# Designing a Minibinder Against an MBL-Fold Metallo-Hydrolase

An aspartate stands out at this site. It sits in a target loop beside a phenylalanine, so a binder side chain arriving there meets negative charge and greasy surface together. The target is an MBL fold metallo-hydrolase from Candidatus Bathyarchaeota archaeon, and the binder is an 88-residue minibinder. Throughout, structures and binding effects alike are inferred by computation, not observed.

Target sequence: MLRYMPADLYAKCPQGGSDKIEHYVTGLQACRQCGRVWRGQNKDLKLKILYDNEALEGFRKGHGFSCLVEEKKTLFDTGGDIETLLYNMRKIMVDPGKINRIVLSHEHGDHTGGIQILDHCGHVDVYVPTPFSSRLKSRLASFPNVSLKEISGPEQICQGVLTTGELGAHVKEQSLIVETDNSITLITGCAHLAWKI

Starting binder sequence: MSKLKIVGVSFDNDDDDDDSRARLTLILKLKDDDGNEITFRVEMEIDEDGDVTVTIRRLDDSDVDFELILVFRVGGRLYIVPTERRRR

The aspartate is target Asp52, its neighbor target Phe65. In the starting model, binder Arg73 forms a salt bridge with Asp52 and packs against Phe65. Binder strand 5, which carries Arg73, pairs with the target strand running from Ser183 to Thr188. Binder strands 1 to 3 cover target Leu167 and the helix holding His192, Leu193 and Lys196.

Each candidate below puts a pair of substitutions into the baseline, the best design so far. A candidate predicted to bind better becomes the new baseline; otherwise the baseline stays.

## 1. Isoleucine 6 to threonine, isoleucine 80 to valine

Problem: Binder Ile6 lies in strand 1 and Ile80 in strand 6. What happens when both are trimmed, the first also becoming more polar?

Solution: The candidate is far less likely to bind, by the model, and the baseline stays. Ile6 packs against target Pro154, Leu162 and Ile177; Thr6 keeps only a faint touch on Ile177. Position 80 trades a backbone hydrogen bond to target Tyr24 and packing on Val37 for packing on Tyr24 and Leu28. The pose also shifts. A likely reason is that threonine offers too little nonpolar surface to this greasy patch, though the pair is not separated.

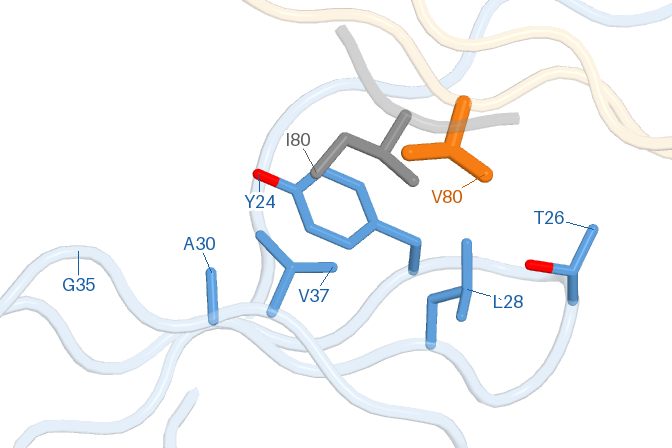
Isoleucine 80 to valine, with the old side chain gray, the new one orange and target residues including Tyr24, Leu28 and Val37 blue. These views use one predicted model apiece and draw its polar contacts as dashes; a bond that most other predictions lack is treated as absent in the text.

## 2. Valine 52 to tyrosine, isoleucine 69 to histidine

Problem: Binder Val52 is in strand 4, and Ile69 is in strand 5, along the target's strand. Can both take larger or more polar rings?

Solution: Predicted binding is essentially unchanged, so the baseline stays. Position 52 has no steady target contact before or after. His69 keeps the backbone pairing with target Ile184 and Leu186 and the packing on Thr185, and adds packing on Met5. The retained backbone pairing probably explains the tolerance, since it does not depend on the side chain's identity.

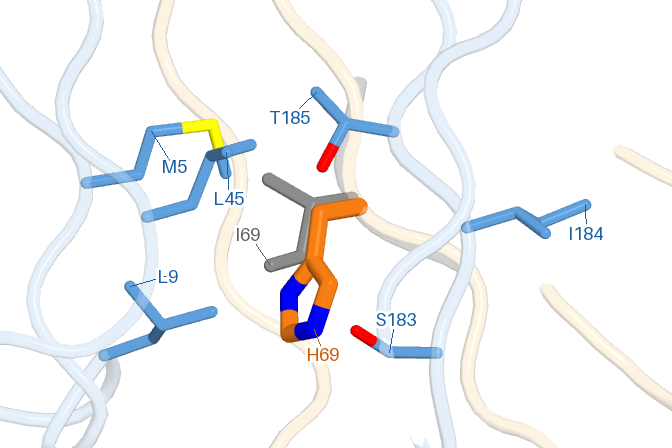
Isoleucine 69 to histidine, drawn with target residues including Met5, Ile184 and Thr185.

## 3. Valine 71 to glutamate, phenylalanine 72 to glycine

Problem: These neighbors sit in binder strand 5. Does the strand accept a charge followed by a residue with no side chain?

Solution: This candidate scores far below the baseline, which is kept. Val71 pairs through its backbone with target Leu186 and Thr188 and packs on Ile187. Glu71 loses all of that and packs on Met5 in a different pose. Phe72 only grazes Thr188, and Gly72 only grazes Leu193. A charged side chain is plausibly a poor match for the nonpolar surface at Ile187, but glycine may share the blame.

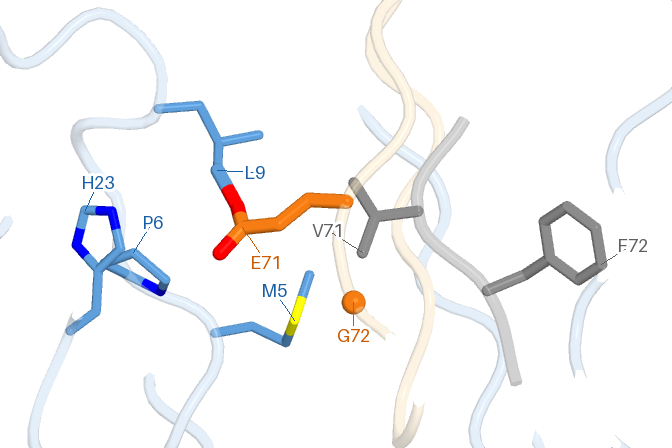
Valine 71 to glutamate and phenylalanine 72 to glycine, with the old binder laid onto the new pose and target Met5, Pro6, Leu9 and His23 drawn.

## 4. Serine 2 to asparagine, arginine 77 to asparagine

Problem: Binder Ser2 is in the loop before strand 1; Arg77 begins strand 6. Does either matter much?

Solution: The model sees about equal binding, and the baseline is not replaced. Ser2 lightly touches several target residues, among them Gln159 and Glu179; Asn2 touches only Glu179, just as lightly. Position 77 has no steady contact in either model. With so little at stake at either position, a small effect is unsurprising.

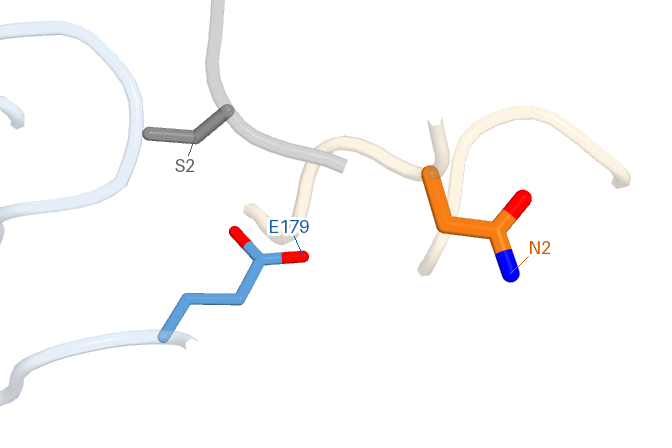
Serine 2 to asparagine, with the old binder laid onto the new pose and target Glu179 drawn.

## 5. Phenylalanine 40 to tyrosine, arginine 73 to lysine

Problem: Binder Phe40 is in strand 3, and Arg73 is the strand 5 residue facing target Asp52. Do these close relatives serve equally well?

Solution: They are expected to bind about as well as the originals, and the baseline stands. Tyr40 still packs on target Ile184. Lys73 keeps the salt bridge with Asp52, the hydrogen bonds to Asn53 and the backbone of Gly64, and the packing on Phe65. Both substitutions preserve the key character, aromatic in one case and positive in the other, which fits the flat result.

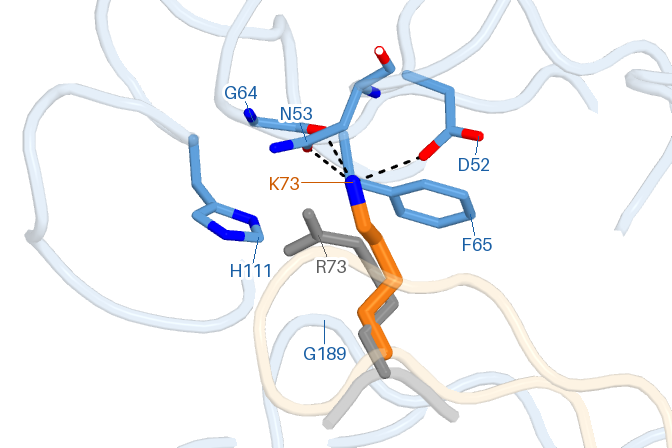
Arginine 73 to lysine, drawn with target residues including Asp52, Asn53, Gly64 and Phe65.

## 6. Valine 9 to leucine, phenylalanine 11 to aspartate

Problem: Both residues lie in binder strand 1 near target Leu167. What comes of enlarging one and charging the other?

Solution: Predicted binding is about the same, leaving the baseline in place. Leu9 keeps Val9's packing on target Leu167 and adds Thr164. Phe11 packs on Leu167 and Gly168, whereas Asp11 merely brushes Gly168. The extra nonpolar surface at 9 may offset the loss at 11, but the pair cannot show this.

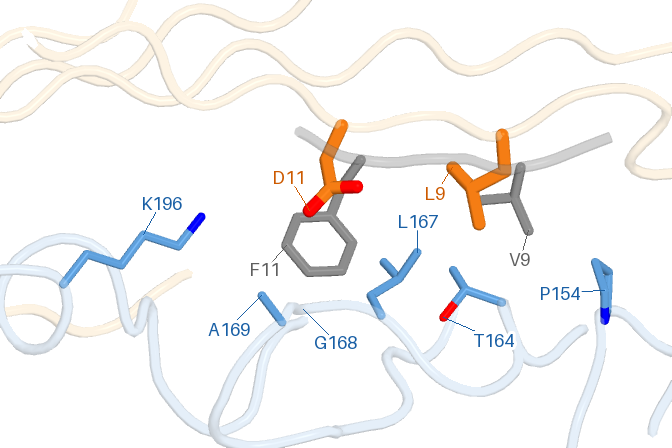
Valine 9 to leucine and phenylalanine 11 to aspartate, drawn with target residues including Thr164, Leu167 and Gly168.

## 7. Phenylalanine 11 to threonine, leucine 26 to glutamine

Problem: Phe11 returns, now beside Leu26 of binder strand 2. Can both become polar?

Solution: The candidate is predicted to bind worse, and the baseline remains. Phe11's packing on target Leu167 and Gly168 disappears, as does Leu26's faint touch on Leu186. Elsewhere, Phe40 no longer packs on Ile184, though binder Leu30 now does. Removing nonpolar surface from two positions at once is a reasonable explanation; neither is isolated.

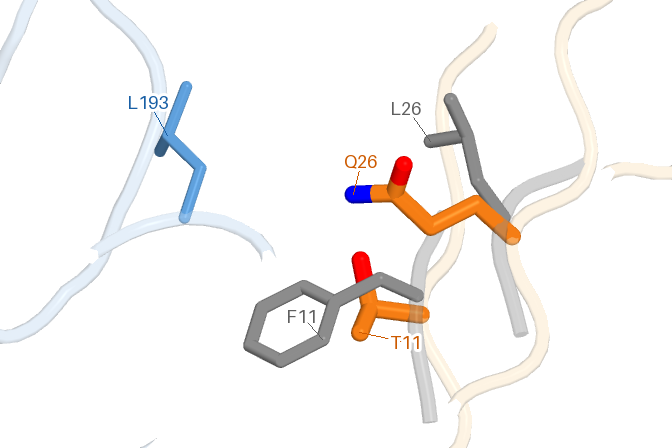
Phenylalanine 11 to threonine and leucine 26 to glutamine, with the old binder laid onto the new pose and target Leu193 drawn.

## 8. Glutamate 67 to proline, isoleucine 69 to threonine

Problem: Glu67 is in the loop leading into binder strand 5, and Ile69 is in the strand itself. Can the edge change without disturbing the pairing?

Solution: Predicted binding is improved, and this candidate becomes the baseline. Pro67 still packs on target Ser183 and keeps the backbone hydrogen bond with Ile184, but loses the one with Asn182. Thr69 retains its backbone pairing with Ile184 and Leu186 and its packing on Thr185. These contacts show what is tolerated; they do not explain the gain.

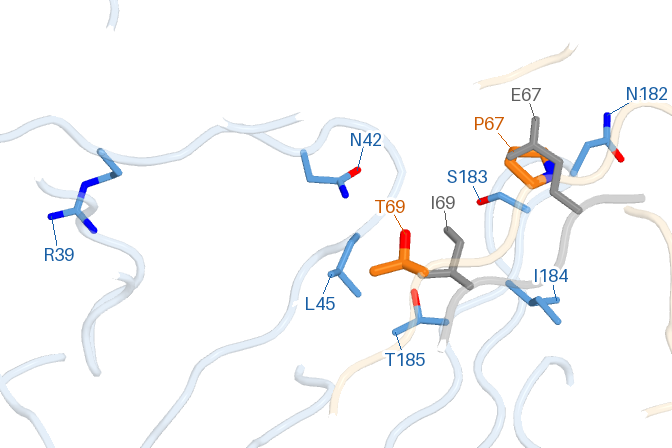
Glutamate 67 to proline and isoleucine 69 to threonine, drawn with target residues including Asn182, Ser183, Ile184 and Thr185.

## 9. Leucine 4 to alanine, arginine 77 to glutamate

Problem: Binder Leu4 sits in the loop before strand 1, and Arg77 starts strand 6. What follows from shrinking one and reversing the other's charge?

Solution: The candidate is expected to be a far weaker binder, so the baseline stays. In the baseline, Leu4 packs on target Glu179 and hydrogen-bonds to it through its backbone. Arg77 now forms a salt bridge with target Glu22, with like-charged Arg32 nearby. The model settles on no reliable pose for the variant, so new contacts cannot be read. Glutamate near Glu22 would probably repel, but alanine 4 may matter too.

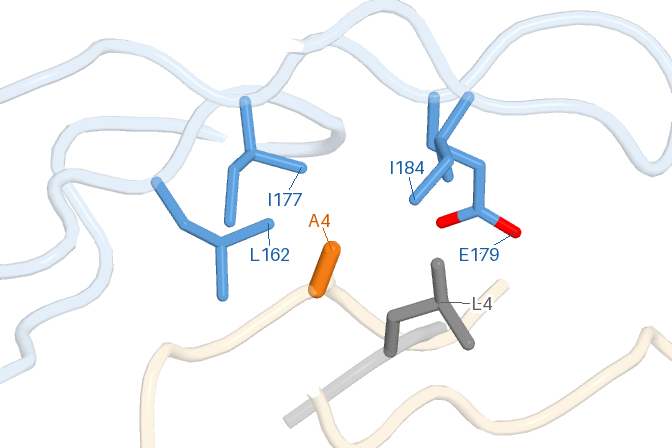
Leucine 4 to alanine, with the variant laid onto the earlier design's pose and target residues including Leu162, Ile177 and Glu179 drawn.

## 10. Isoleucine 46 to valine, phenylalanine 72 to alanine

Problem: Ile46 is in binder strand 3 and Phe72 in strand 5. Is anything gained by making both smaller?

Solution: This candidate scores above the baseline and replaces it. Val46 packs on target Leu193 where Ile46 packs on Trp195. Ala72 only brushes Thr188, on which Phe72 packs. The pose shifts, and binder Arg73 gains a hydrogen bond to His63. Smaller side chains may allow a better overall fit, but the contacts alone do not establish it.

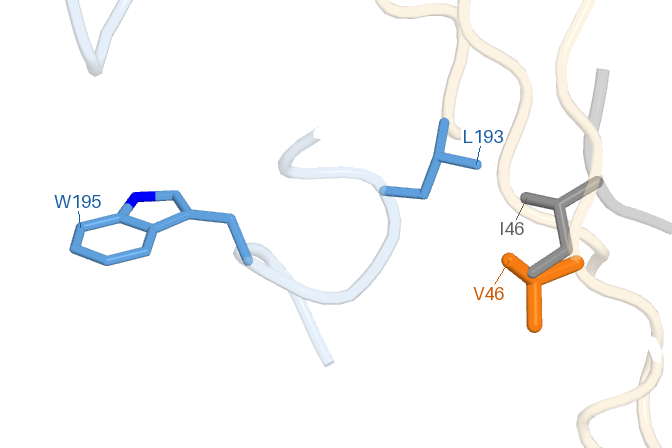
Isoleucine 46 to valine, drawn with target Leu193 and Trp195.

## 11. Methionine 1 to serine, valine 9 to phenylalanine

Problem: Met1 is the binder's first residue; Val9 is in strand 1. Does a large aromatic ring help at position 9?

Solution: The model predicts worse binding, and the baseline holds. Position 1 faintly touches target Gln159 either way. Phe9 keeps the packing on Leu167 and adds Thr164, so its own contacts do not explain the drop. Elsewhere, binder Met44 loses target Ala191 and Val46 loses Leu193. The ring's bulk may disturb the fit.

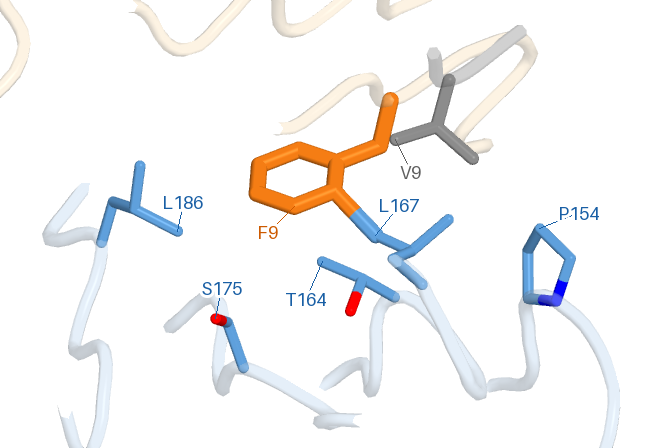
Valine 9 to phenylalanine, drawn with target residues including Pro154, Thr164 and Leu167.

## 12. Leucine 4 to proline, valine 71 to arginine

Problem: Leu4 is in the binder's opening loop and Val71 in strand 5. Will they take a rigid residue and a positive charge?

Solution: Predicted binding is greatly reduced, and the baseline is retained. Leu4 packs on target Glu179; Val71 packs on Ile187 and pairs with Leu186 and Thr188. The variant yields no trustworthy pose, so its contacts are unknown. Arginine's charge probably sits badly against Ile187, although proline 4 could contribute.

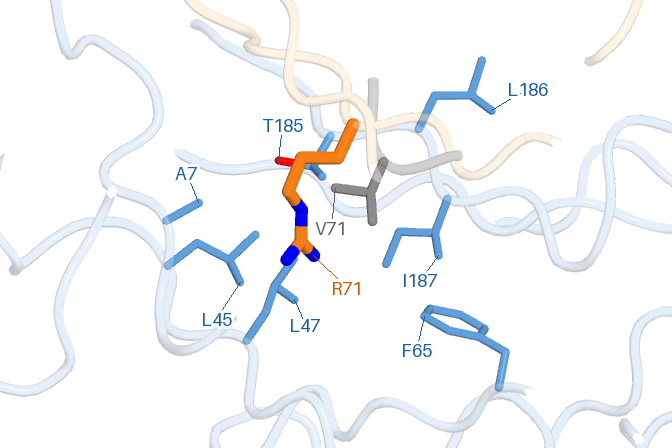
Valine 71 to arginine, with the variant laid onto the earlier design's pose and target residues including Leu186 and Ile187 drawn.

## 13. Asparagine 13 to histidine, phenylalanine 40 to methionine

Problem: Asn13 ends binder strand 1 near the target helix, and Phe40 is in strand 3. Can they become a ring and a flexible chain?

Solution: By the model, this candidate is far less likely to bind; the baseline stays. Asn13 lightly touches target His192 and Leu193, while His13 lightly touches Ala169. Phe40's packing on Ile184 vanishes with Met40. Losing the aromatic ring at 40 is a plausible cause, unproven because histidine 13 comes with it.

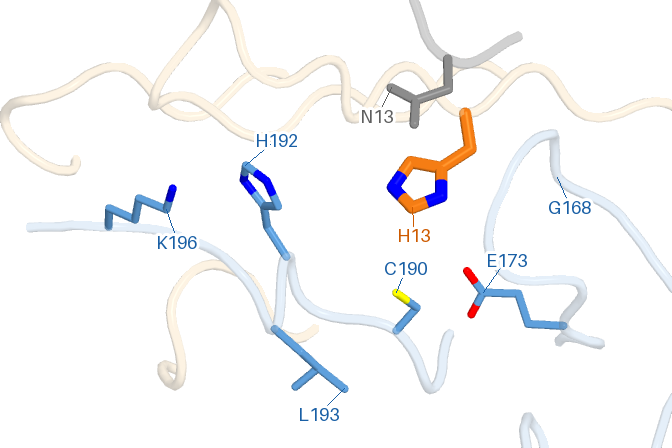
Asparagine 13 to histidine, drawn with target residues including Gly168, His192 and Leu193.

## 14. Glycine 76 to alanine, glutamate 84 to valine

Problem: Gly76 is in the loop between binder strands 5 and 6, and Glu84 is in the tail. Do small changes at the margins register?

Solution: Predicted binding is about level, so the baseline is unchanged. Gly76 brushes target Asn53; Ala76 also brushes His63 and Trp195. Position 84 moves from a light touch on Lys12 to one on Tyr10. Such weak contacts plausibly carry little weight.

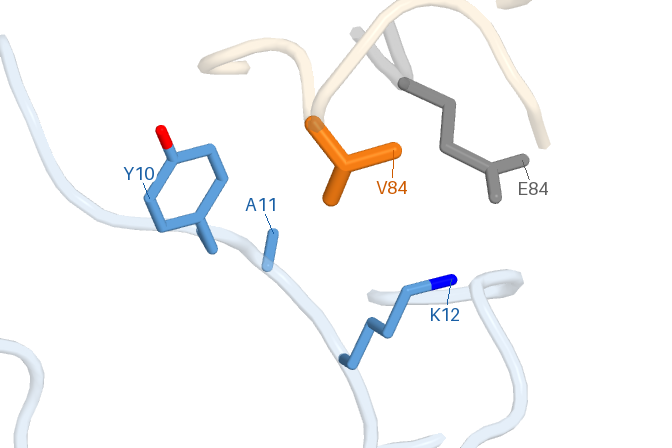
Glutamate 84 to valine, drawn with target Tyr10, Ala11 and Lys12.

## 15. Valine 42 to lysine, alanine 72 to leucine

Problem: Val42 is in binder strand 3 and Ala72 in strand 5. Can one take a charge and the other regain bulk?

Solution: The candidate is predicted to bind far worse, and the baseline remains. Val42 touches target Leu186 lightly, and Ala72 does the same to Thr188. No dependable pose emerges for the variant. Lysine's charge near Leu186 is one likely problem; leucine 72 may be another.

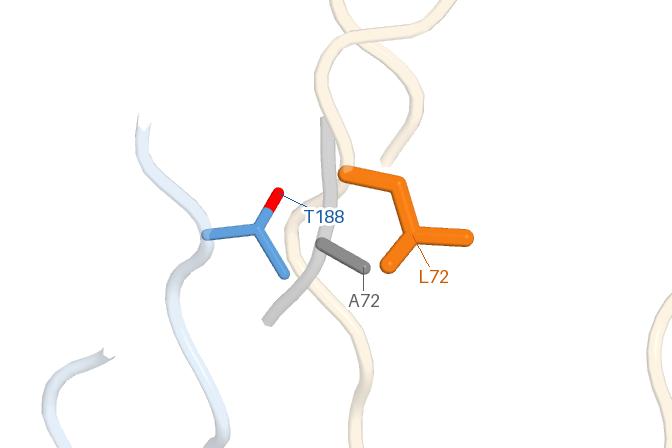
Alanine 72 to leucine, drawn with target Thr188.

## 16. Asparagine 13 to glutamate, arginine 73 to lysine

Problem: Position 13 faces the target helix, and position 73 faces the acidic loop. What do a negative charge at one and lysine at the other achieve?

Solution: Predicted binding is improved, and this candidate becomes the baseline. Glu13 packs on target His192, which Asn13 only grazes. In this baseline Arg73 reaches His63, His111 and Asp110 as well as Asn53; Lys73 instead forms a salt bridge with Asp52, hydrogen-bonds to Asn53 and Gly64's backbone, and packs on Phe65. An acid at 13 may also suit the positive charge of nearby Lys196. The two contributions remain unseparated.

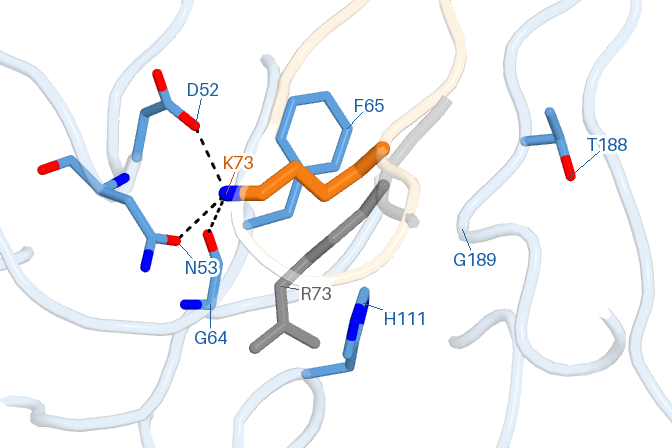
Arginine 73 to lysine, drawn with target residues including Asp52, Asn53, Phe65 and His111.

## 17. Phenylalanine 40 to tyrosine, valine 71 to isoleucine

Problem: Both positions, in binder strands 3 and 5, receive close relatives. Does extra size or a hydroxyl help?

Solution: Predicted binding is about unchanged, and the baseline stays. Tyr40 packs on target Ile184 as Phe40 does. Ile71 keeps the backbone pairing with Leu186 and Thr188 and the packing on Leu47 and Ile187, adding Thr185. Aromatic character at 40 and nonpolar character at 71 are both preserved, which probably explains the small effect.

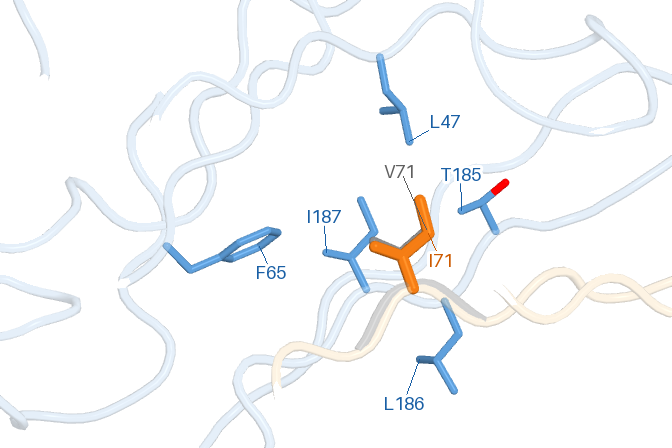
Valine 71 to isoleucine, drawn with target residues including Leu47, Thr185 and Ile187.

## The best design

The best design is candidate 16, predicted to bind far better than the starting binder. It carries glutamate 13, valine 46, proline 67, threonine 69, alanine 72 and lysine 73.

Final binder sequence: MSKLKIVGVSFDEDDDDDDSRARLTLILKLKDDDGNEITFRVEMEVDEDGDVTVTIRRLDDSDVDFPLTLVAKVGGRLYIVPTERRRR

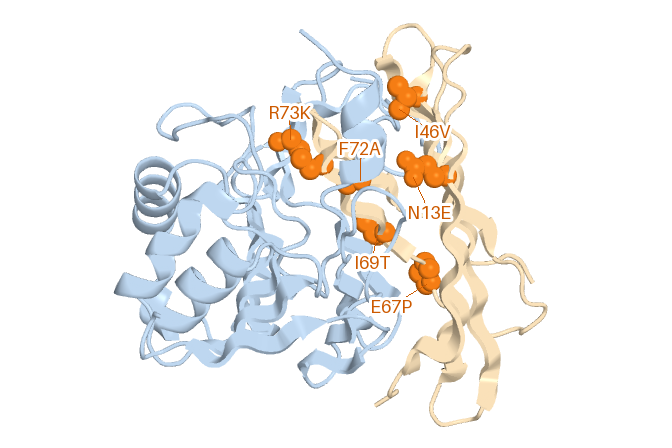
The whole final complex, with the target pale blue, the binder pale orange and the side chains that differ from the start as orange spheres.

## What this target wants from a binder

The predictions favor a binder strand paired with the target's Ser183 to Thr188 strand. Within it, position 71 wants a nonpolar side chain: isoleucine is tolerated, while both candidates with a charge there fall far behind, each alongside another substitution. Position 69 is more permissive, accepting histidine or threonine while the backbone pairing persists. Alanine at 72 belongs to an improved pair, while glycine and leucine appear only in failing ones.

Position 73 needs a positive charge for target Asp52, with lysine or arginine serving. Position 40 favors an aromatic ring over target Ile184. Facing the target helix, glutamate at 13 looks better than histidine, though neither was tried alone. Nonpolar residues at 4 and 6 seem worth keeping, a view also drawn from paired substitutions. Position 11 stays uncertain: aspartate is tolerated beside leucine 9, yet threonine accompanies a loss beside glutamine 26.

The predictions advise against charges facing the nonpolar strand, a negative charge at 77 near target Glu22, and phenylalanine at 9. Extra contacts do not guarantee a better prediction, so the fit of the whole pose deserves as much attention as any single side chain.